# Side-chain swaps in a nanobody against a nucleotidyltransferase domain-containing protein

The target was a nucleotidyltransferase domain-containing protein from Bacillota.

Target sequence: MKPSEILSITSDEYQNVLGKNLCGIYIHGSLAFGCFNWNKSDIDFLVVVYENLTQAQKEALIRTLLRLNQAAPPKGFEMSVVLYGDCKDFNHPTPFQLHFSNAHIKEIVGNLSKYCRTMNGTDCDLAAHFTVVKKVGIVQYGKPIGREIYAY

Starting nanobody, numbered sequentially along the chain: DVQLVESGGGLVQPGGSLRLSCAASGFTEYQAAMGWFRQAPGKEREFIGAIKSLTGETYYAISERGRFTISRDNSKNTLYLQMNSLRPEDTAVYYCAATFHSLDLDKIPDFDLYWGQGTLVTVSS

The two are predicted to dock like this:
Amino acid sequence: MKPSEILSITSDEYQNVLGKNLCGIYIHGSLAFGCFNWNKSDIDFLVVVYENLTQAQKEALIRTLLRLNQAAPPKGFEMSVVLYGDCKDFNHPTPFQLHFSNAHIKEIVGNLSKYCRTMNGTDCDLAAHFTVVKKVGIVQYGKPIGREIYAY
Amino acid sequence: DVQLVESGGGLVQPGGSLRLSCAASGFTEYQAAMGWFRQAPGKEREFIGAIKSLTGETYYAISERGRFTISRDNSKNTLYLQMNSLRPEDTAVYYCAATFHSLDLDKIPDFDLYWGQGTLVTVSS
């Protein structure tokens, strides 16, 4: 399965889960730079929402990636969900609603509900991810990057 | 709540056969692969083989000589190891393992795999 096919499926499922709360899905990292390597790269994307996610929405978003991880590159996904307001009015470190990566799979499958309740906070690297998205990001779905995401 | 429970171990004579089972529970629809390892007393744990959940493809350690067969019953979430022509050198604790990563099971560090408690196989006359 190609990265574009994986992202298309992810986007369709996230649109169904989030509905009007979904502002956009933005690809960054090696796919956006044009240097993606199946064996060495993860699939990096940012999800922007208008309002806080519910517990059920967080769990559904994680379950999508757990299922697709079977067909993903060995390094899997790097996904963060952030509020639109935090993209627009920059705060450092940047708050996030949810995060997924292979590093967290043990915590996720150990107790998904607890993971979703406690996996929130701030991330120093998100400001750099916003900058990359602004400069070279690909809009998978939603609002254009230049008007909806502020860069540091 | 990922759990793996092995069964079917025991004492068997050289040349005999044995089938091991591993019952899986918790997040089973998301498991990318399951497989078997073994550890003889005083030796390092060694990879035997695995089965991929999506494709049903099996793959075995290079040292495997075709005496062992891995299969899975998806309706019961149960992994099997059929062992034939058993030898005293096959005496070991046999472990079931599972992963949620797409990397080959034998390339994943032990701390990132989910393990059963093991079942003892003794091959002796």
């Amino acid at each position: 399965m190609k990265p574009s096919e994986i992202l298309s499926i992810t986007s369709d499922e996230y649109q169904n889960v989030l509905g009007k709360n979904l502002c956009g899905i933005y690809i960054h990292g090696s796919l956006a730079f044009g240097c993606f390597n199946w064996n060495k790269s993860d699939i990096d994307f940012l999800v922007v929402v208008y309002e806080n996610l519910t517990q059920a929405q967080k769990e559904a978003l994680i379950r999508t990636l757990l299922r697709l991880n079977q067909a993903a590159p060995p390094k899997g996904f790097e996904m963060s969900v952030v509020l639109y307001g935090d993209c627009k009015d920059f705060n450092h470190p940047t708050p996030f609603q949810l995060h997924f990566s292979n590093a967290h799979i043990k915590e996720i499958v150990g107790n998904l509900s607890k993971y979703c309740r406690t996996m929130n906070g701030t991330d120093c690297d998100l400001a750099a991810h916003f900058t990359v998205v602004k400069k070279v990001g690909i809009v998978q779905y939603g609002k254009p990057i230049g008007r909806e995401i502020y860069a540091y | 709540d990922v759990q793996l429970v092995e069964s079917g171990g025991g004492l068997v004579q050289p040349g005999g056969s044995l089938r091991l089972s591993c019952a899986a529970s918790g997040f089973t629809e998301y498991q990318a692969a399951m497989g078997w390892f073994r550890q003889a007393p005083g030796k390092e744990r060694e990879f035997i083989g695995a089965i991929k959940s999506l494709t049903g493809e099996t793959y075995y350690a290079i040292s495997e000589r075709g005496r062992f067969t891995i299969s899975r019953d998806n309706s019961k979430n149960t992994l099997y190891l059929q062992m034939n022509s058993l030898r005293p050198e096959d005496t070991a604790v046999y472990y079931c393992a599972a992963t949620f990563h797409s990397l080959d099971l034998d390339k994943i560090p032990d701390f990132d795999l989910y393990w059963g408690q093991g079942t003892l196989v003794t091959v002796s006359s």

All structures and effects on binding below are a prediction model's presumably reasonable guesses, and none was measured.

Mutant 1. The swap S102W, in the nanobody's CDR3, caused a large predicted loss of binding. The serine had hydrogen-bonded to the backbone of target A72 and P73, in a loop just past a helix. With tryptophan, the nanobody could not be placed reliably on the target, probably because the bulky indole did not fit so close to the main chain. The starting design remained the parent.

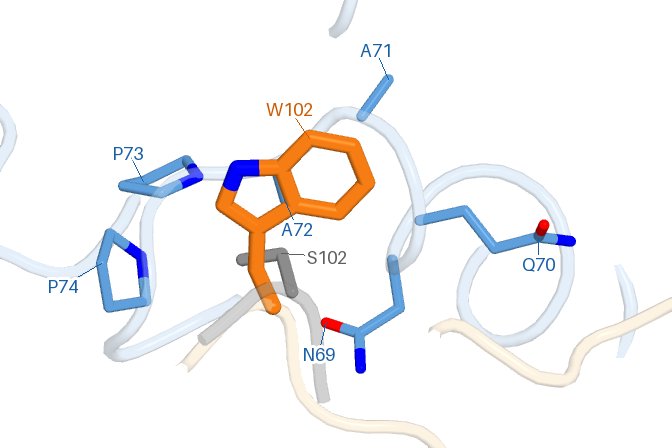
S102W, with the old side chain in gray, the new one in orange and target N69, Q70, A71, A72, P73 and P74 in blue. In every panel, a dashed line is a polar contact in that particular model; the discussion ignores those that don't recur across predictions.

Mutant 2. With Q31S in CDR1, predicted binding was essentially unchanged. The glutamine had only grazed target Q70, and the smaller serine did the same. Nearby, the backbone of binder E29 lost its hydrogen bond to Q70, at no evident cost. The swap was not kept.

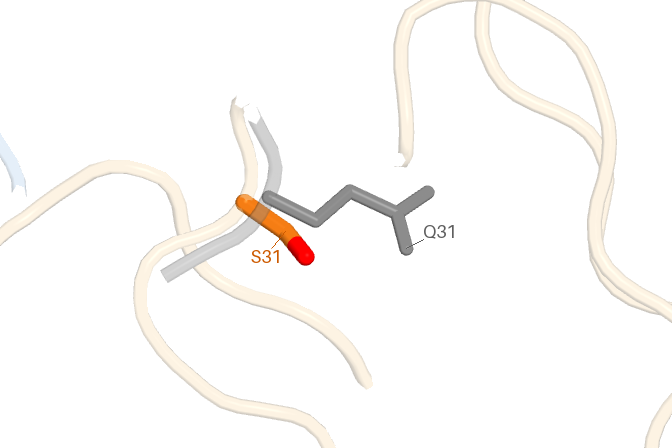
Q31S, with no target residue near enough to be drawn.

Mutant 3. Placing glutamine in CDR3 through S102Q made the design rank far lower than the parent. Serine's hydrogen bonding to the backbone of target A72 and P73 gave way to a complex with no dependable arrangement. Glutamine can also donate hydrogen bonds, so polarity alone was apparently not enough, and its amide may have reached too far. The parent was retained.

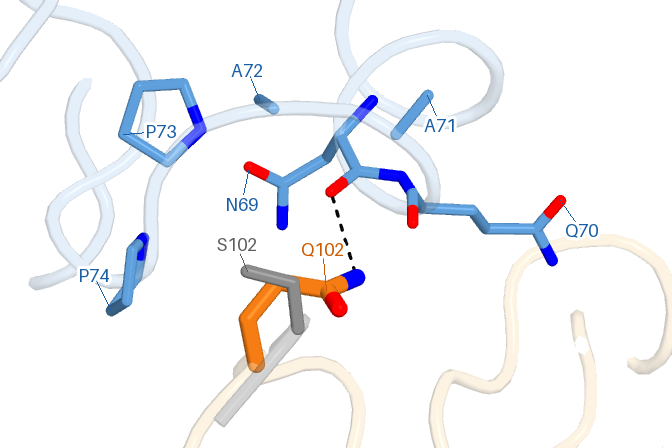
S102Q beside target residues N69 through P74.

Mutant 4. The CDR1 mutant F27I was predicted to bind much more weakly. The phenylalanine had rested against target L66, V109 and L112, a hydrophobic patch formed by helical residues, whereas the mutant had no clear binding position. Isoleucine is hydrophobic too, but it is shorter and branches near the backbone, so it probably could not span the patch as the flat ring had. F27 stayed.

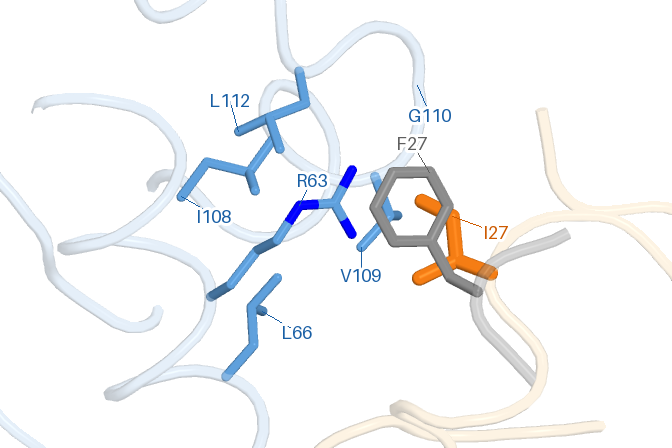
F27I laid onto the parent's pose, with target R63, L66, I108, V109, G110 and L112.

Mutant 5. The swap S102N in CDR3 brought a large predicted gain. Where serine had hydrogen-bonded to the backbone of target A72 and P73, asparagine bonded to the backbone of Q70 and A72 and also lay against Q70. Binder Y114 lost its contact with target K106. Asparagine is one methylene shorter than glutamine, which plausibly put its amide at a suitable distance from the main chain, where the end of a helix tends to leave carbonyl groups free. This mutant became the parent.

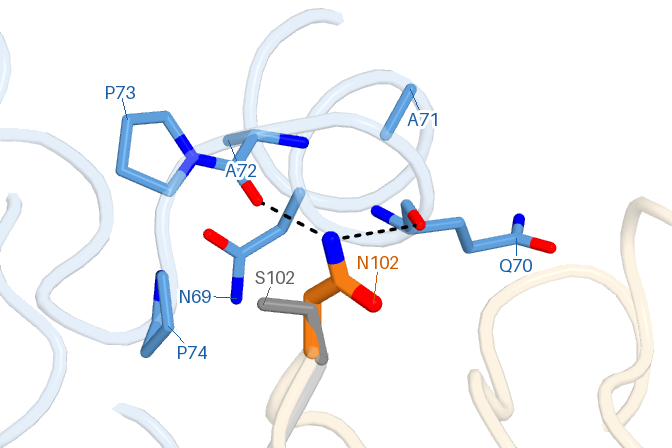
S102N with target N69, Q70, A71, A72, P73 and P74.

Mutant 6. Predicted binding was reduced by Y30F in CDR1. Phenylalanine preserved the ring's contacts with target R63, L66 and R67, but without a hydroxyl it could not form the tyrosine's hydrogen bond to R63. That bond may have made a contribution in this particular parent. The tyrosine was kept.

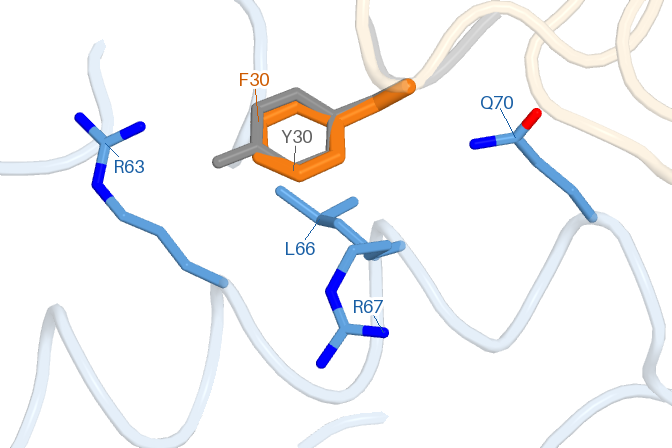
Y30F next to target R63, L66, R67 and Q70.

Mutant 7. At the same CDR1 position, Y30L ranked far lower. The swap removed both the hydroxyl that had bonded to target R63 and the ring that had covered R63, L66 and R67, and no trustworthy complex emerged. Since phenylalanine had cost less, the ring seemed the more important part. An aromatic face can lie along the long side chains of arginines in a way that leucine matches poorly. The swap was dropped.

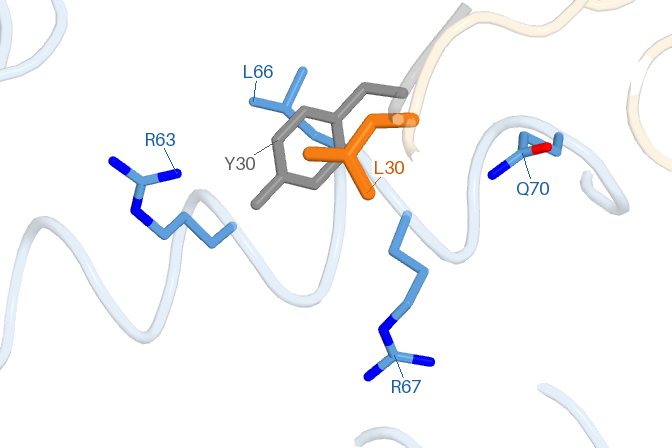
Y30L with target R63, L66, R67 and Q70.

Mutant 8. A large predicted loss followed E29I, also in CDR1. Binder E29 had hydrogen-bonded to target Q70 through its backbone, which isoleucine could in principle also do, yet the mutant's placement on the target was uncertain. The contacts did not explain this. A branched, hydrophobic side chain might have disturbed the loop that presents binder F27 and Y30. The glutamate remained.

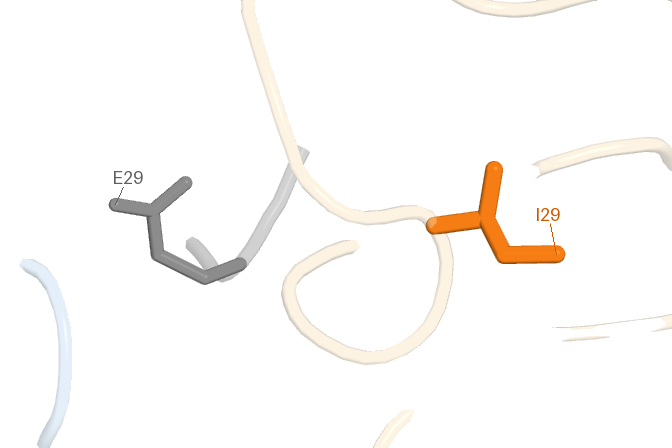
E29I laid onto the parent's pose, with no target residue close enough to show.

Mutant 9. In CDR2, L54N sharply reduced predicted binding. The leucine had sat against target A71, and with asparagine the nanobody found no convincing position. The two side chains are similar in size, so the likely cause was polarity: an amide gains little from an alanine methyl group to repay the loss of its surrounding water. The parent kept its leucine.

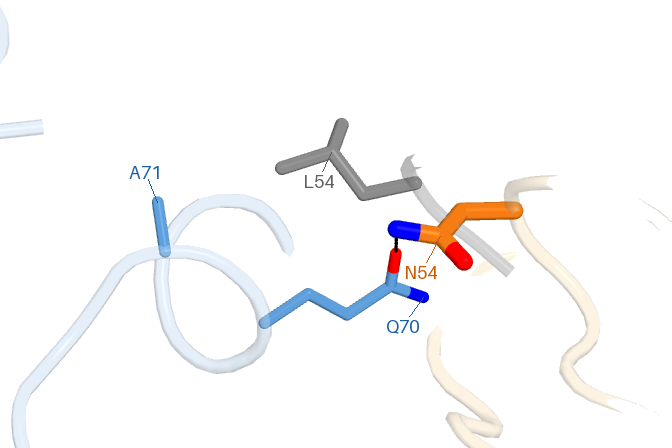
L54N beside target Q70 and A71.

Mutant 10. The neighboring CDR2 swap, S53R, ranked about level with the parent. Serine had made only glancing contact with target Q70, and arginine added nothing despite its length and positive charge. The position probably had room for a larger side chain but offered it no partner. The swap was not carried forward.

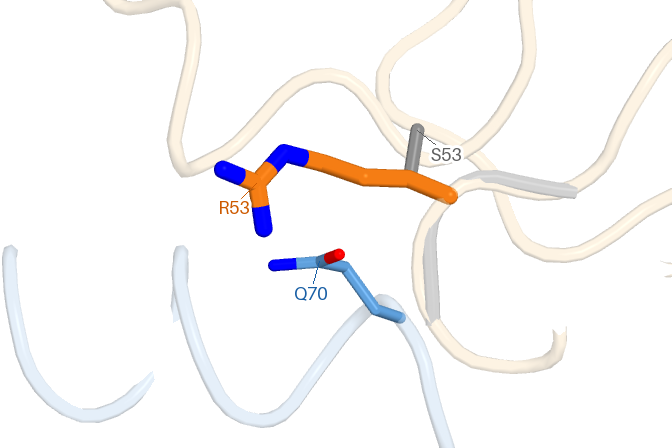
S53R with target Q70.

Mutant 11. Predicted binding was improved by Q31I in CDR1. Isoleucine, like the glutamine before it, only brushed target Q70, so direct contacts did not account for the gain. As serine had made no difference here, one possibility is that the branched isoleucine restricted the loop to a useful shape. The new parent carried Q31I together with S102N.

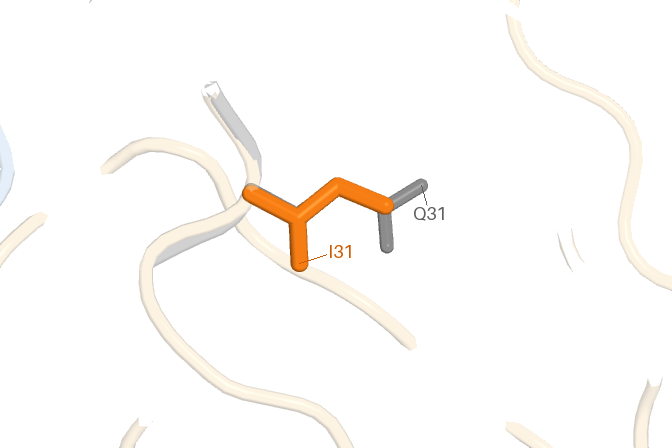
Q31I, with no target residue within drawing distance.

Mutant 12. The CDR3 mutant H101I was predicted to bind more tightly. The histidine had hydrogen-bonded to the target's N102 and leaned against that residue and target I105. Isoleucine gave up the bond and the I105 contact, stayed against target N102 and reached target P74, whose nonpolar ring suits an aliphatic neighbor. The wider interface shifted as well. Binder D112 formed a salt bridge with target K106, which lost its hydrogen bond to the backbone of binder F111, and the backbone of binder I31 gained a hydrogen bond to target Q70. The binder's own N102 picked up contact with target A71 but lost its bond to the Q70 backbone, while binder L103 eased away from target P74. The gain may therefore have come from this resettling as much as from the isoleucine's own contacts. H101I joined the parent.

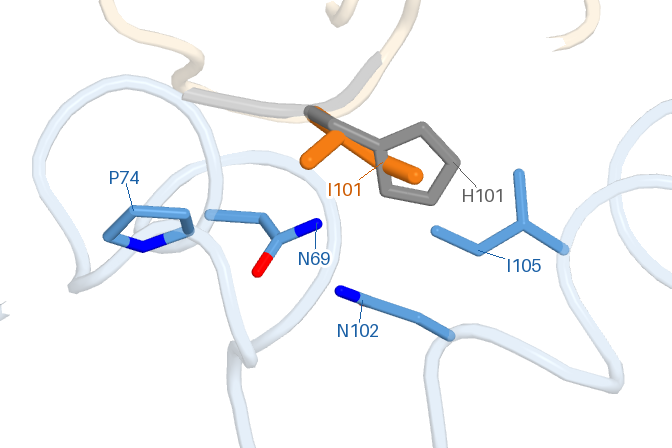
H101I among target N69, P74, N102 and I105.

Mutant 13. With N102E in the binder's CDR3, predicted binding was greatly reduced. Asparagine had nestled against target Q70 and A71 and hydrogen-bonded to the A72 backbone, whereas glutamate merely skimmed N69, Q70, A72, P73 and P74. Also lost were the main-chain bond between binder D1 and target V109, the bond from the binder's I31 backbone to target Q70, and the contact of binder L54 with Q70. Glutamate is longer and, when charged, cannot donate a hydrogen bond, which probably made it a poor partner for backbone carbonyls. Asparagine stayed.

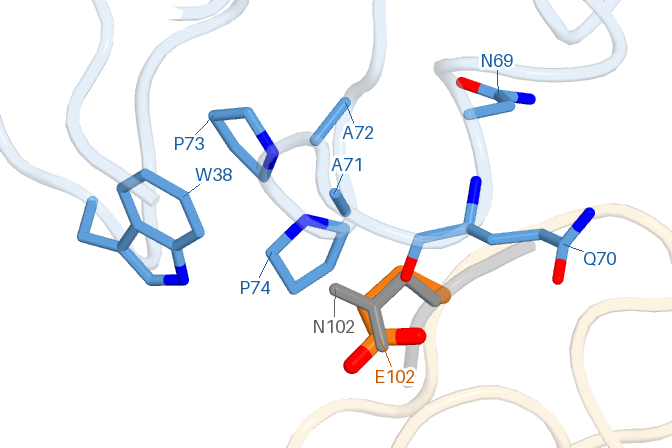
N102E with target W38 and N69 through P74.

Mutant 14. Made in the current parent, the CDR1 swap Y30F left predicted binding about the same. As in mutant 6, the ring still lay on target R63, L66 and R67, and the hydrogen bond to R63 disappeared. These local contacts did not explain why the outcomes differed. The parent had since acquired Q31I and H101I, which suggested that the hydroxyl's value depended on the rest of the interface. The tyrosine was retained.

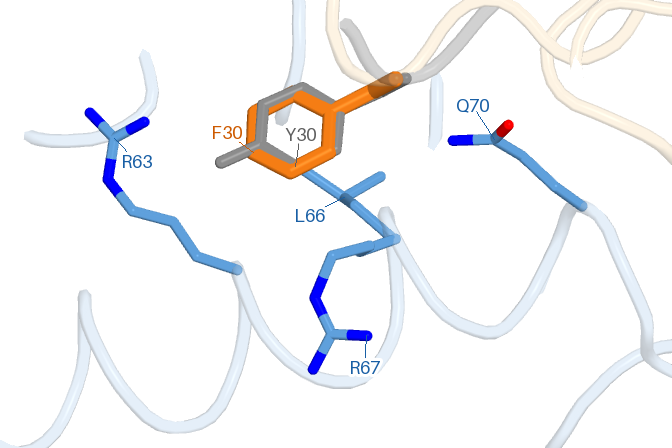
Y30F alongside target R63, L66, R67 and Q70.

Mutant 15. The binder swap N102T, in CDR3, produced a large predicted loss. Threonine hydrogen-bonded to the backbone of target N69 and A72, but it lacked asparagine's close fit against Q70 and A71, and binder F27 lost contact with target L112. Hydrogen bonding alone thus seemed insufficient. Like serine, threonine may have been too short to bond to the backbone and fill the site at once. The parent was left as it was.

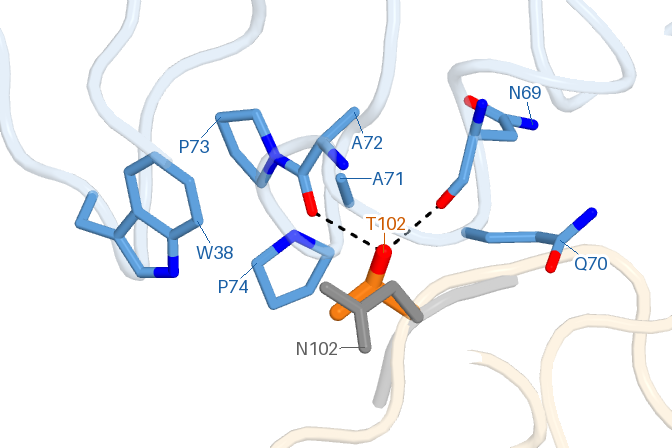
N102T beside target W38, N69, Q70, A71, A72, P73 and P74.

Mutant 16. Shortening a CDR3 side chain with L103V gave neither a clear predicted gain nor a loss. In this parent the leucine had been only in marginal contact with target P74, and valine sat more snugly against it. The closer contact apparently added little, perhaps because binder I101 already met that proline. The swap was set aside.

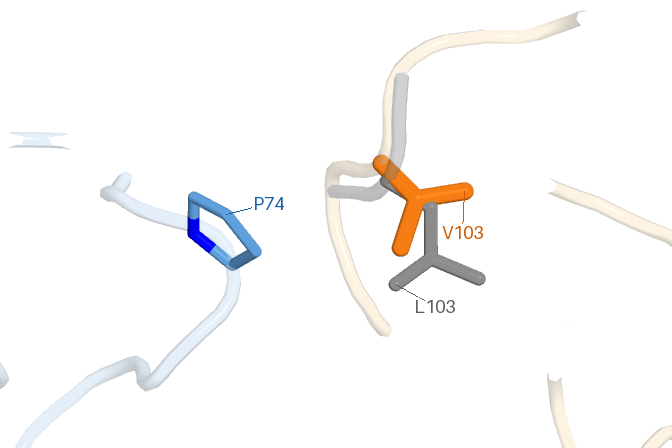
L103V with target P74.

Mutant 17. The CDR1 mutant A32Y ranked far lower than the parent. Both alanine and tyrosine lay against target Q70, but with tyrosine present, Q70 lost its hydrogen bond to the binder's I31 backbone and its contact with binder L54. The main-chain bond to target V109 passed from binder D1 to V2, and binder I101 gained contact with target I105. The large ring probably crowded Q70 and nudged the nanobody into a poorer fit. Alanine was kept.

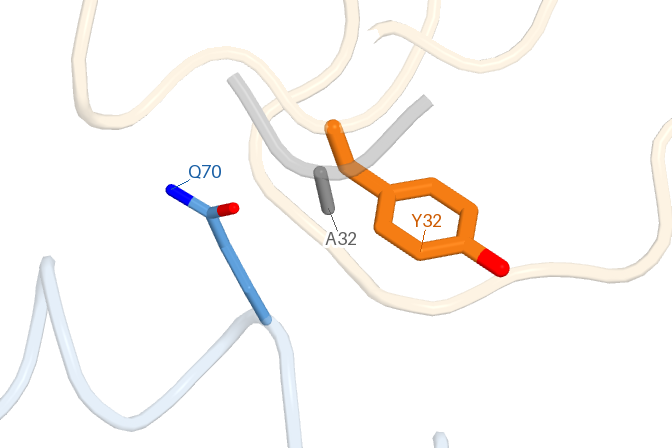
A32Y next to target Q70.

The best design overall was mutant 12, which carried Q31I, H101I and S102N. It was predicted to bind far more tightly than the starting nanobody, and its interface was modelled with confidence.

Final sequence: DVQLVESGGGLVQPGGSLRLSCAASGFTEYIAAMGWFRQAPGKEREFIGAIKSLTGETYYAISERGRFTISRDNSKNTLYLQMNSLRPEDTAVYYCAATFINLDLDKIPDFDLYWGQGTLVTVSS

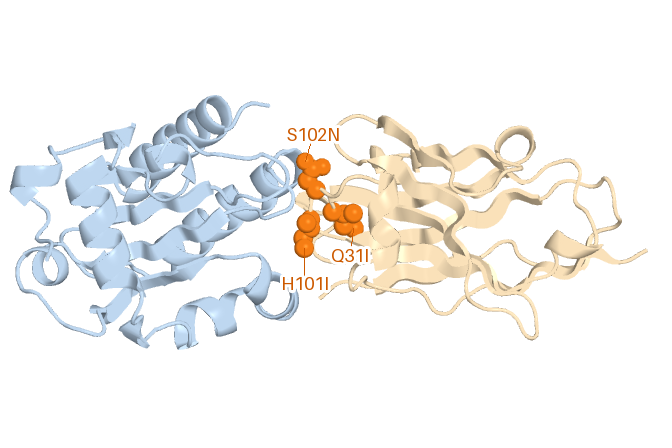
The whole final complex, with the target in pale blue, the binder in pale orange and the side chains changed by Q31I, H101I and S102N as orange spheres.

On this target, the predictions favored a binder that closely surrounded the helix end and loop from N69 to P74. Binder position 102 did best with asparagine, which combined backbone hydrogen bonding with a close fit against target Q70 and A71. Around it, the preferred binder residues were a nonpolar isoleucine at 101 facing target P74, a leucine at 54 against target Q70 and A71, and a small alanine at 32. Isoleucine at 31 and glutamate at 29 were also favored, although both bonded to the target through their backbones and the reasons remained unclear.

On the adjoining helical surface, the predictions favored aromatic rings: binder F27 over target L66, V109 and L112, and Y30 along target R63, L66 and R67, with phenylalanine an equal substitute only in the final background. Binder D1, V2 and F100, and the salt bridge from binder D112 to target K106, completed the modelled interface but were never varied. Binder positions 53 and 103 tolerated the swaps tried without benefit. The choices to avoid, as predicted, were aliphatic replacements for the rings at 27 and 30, isoleucine at 29, bulk at 32, a polar amide at 54, and side chains at 102 that were longer, shorter or negatively charged.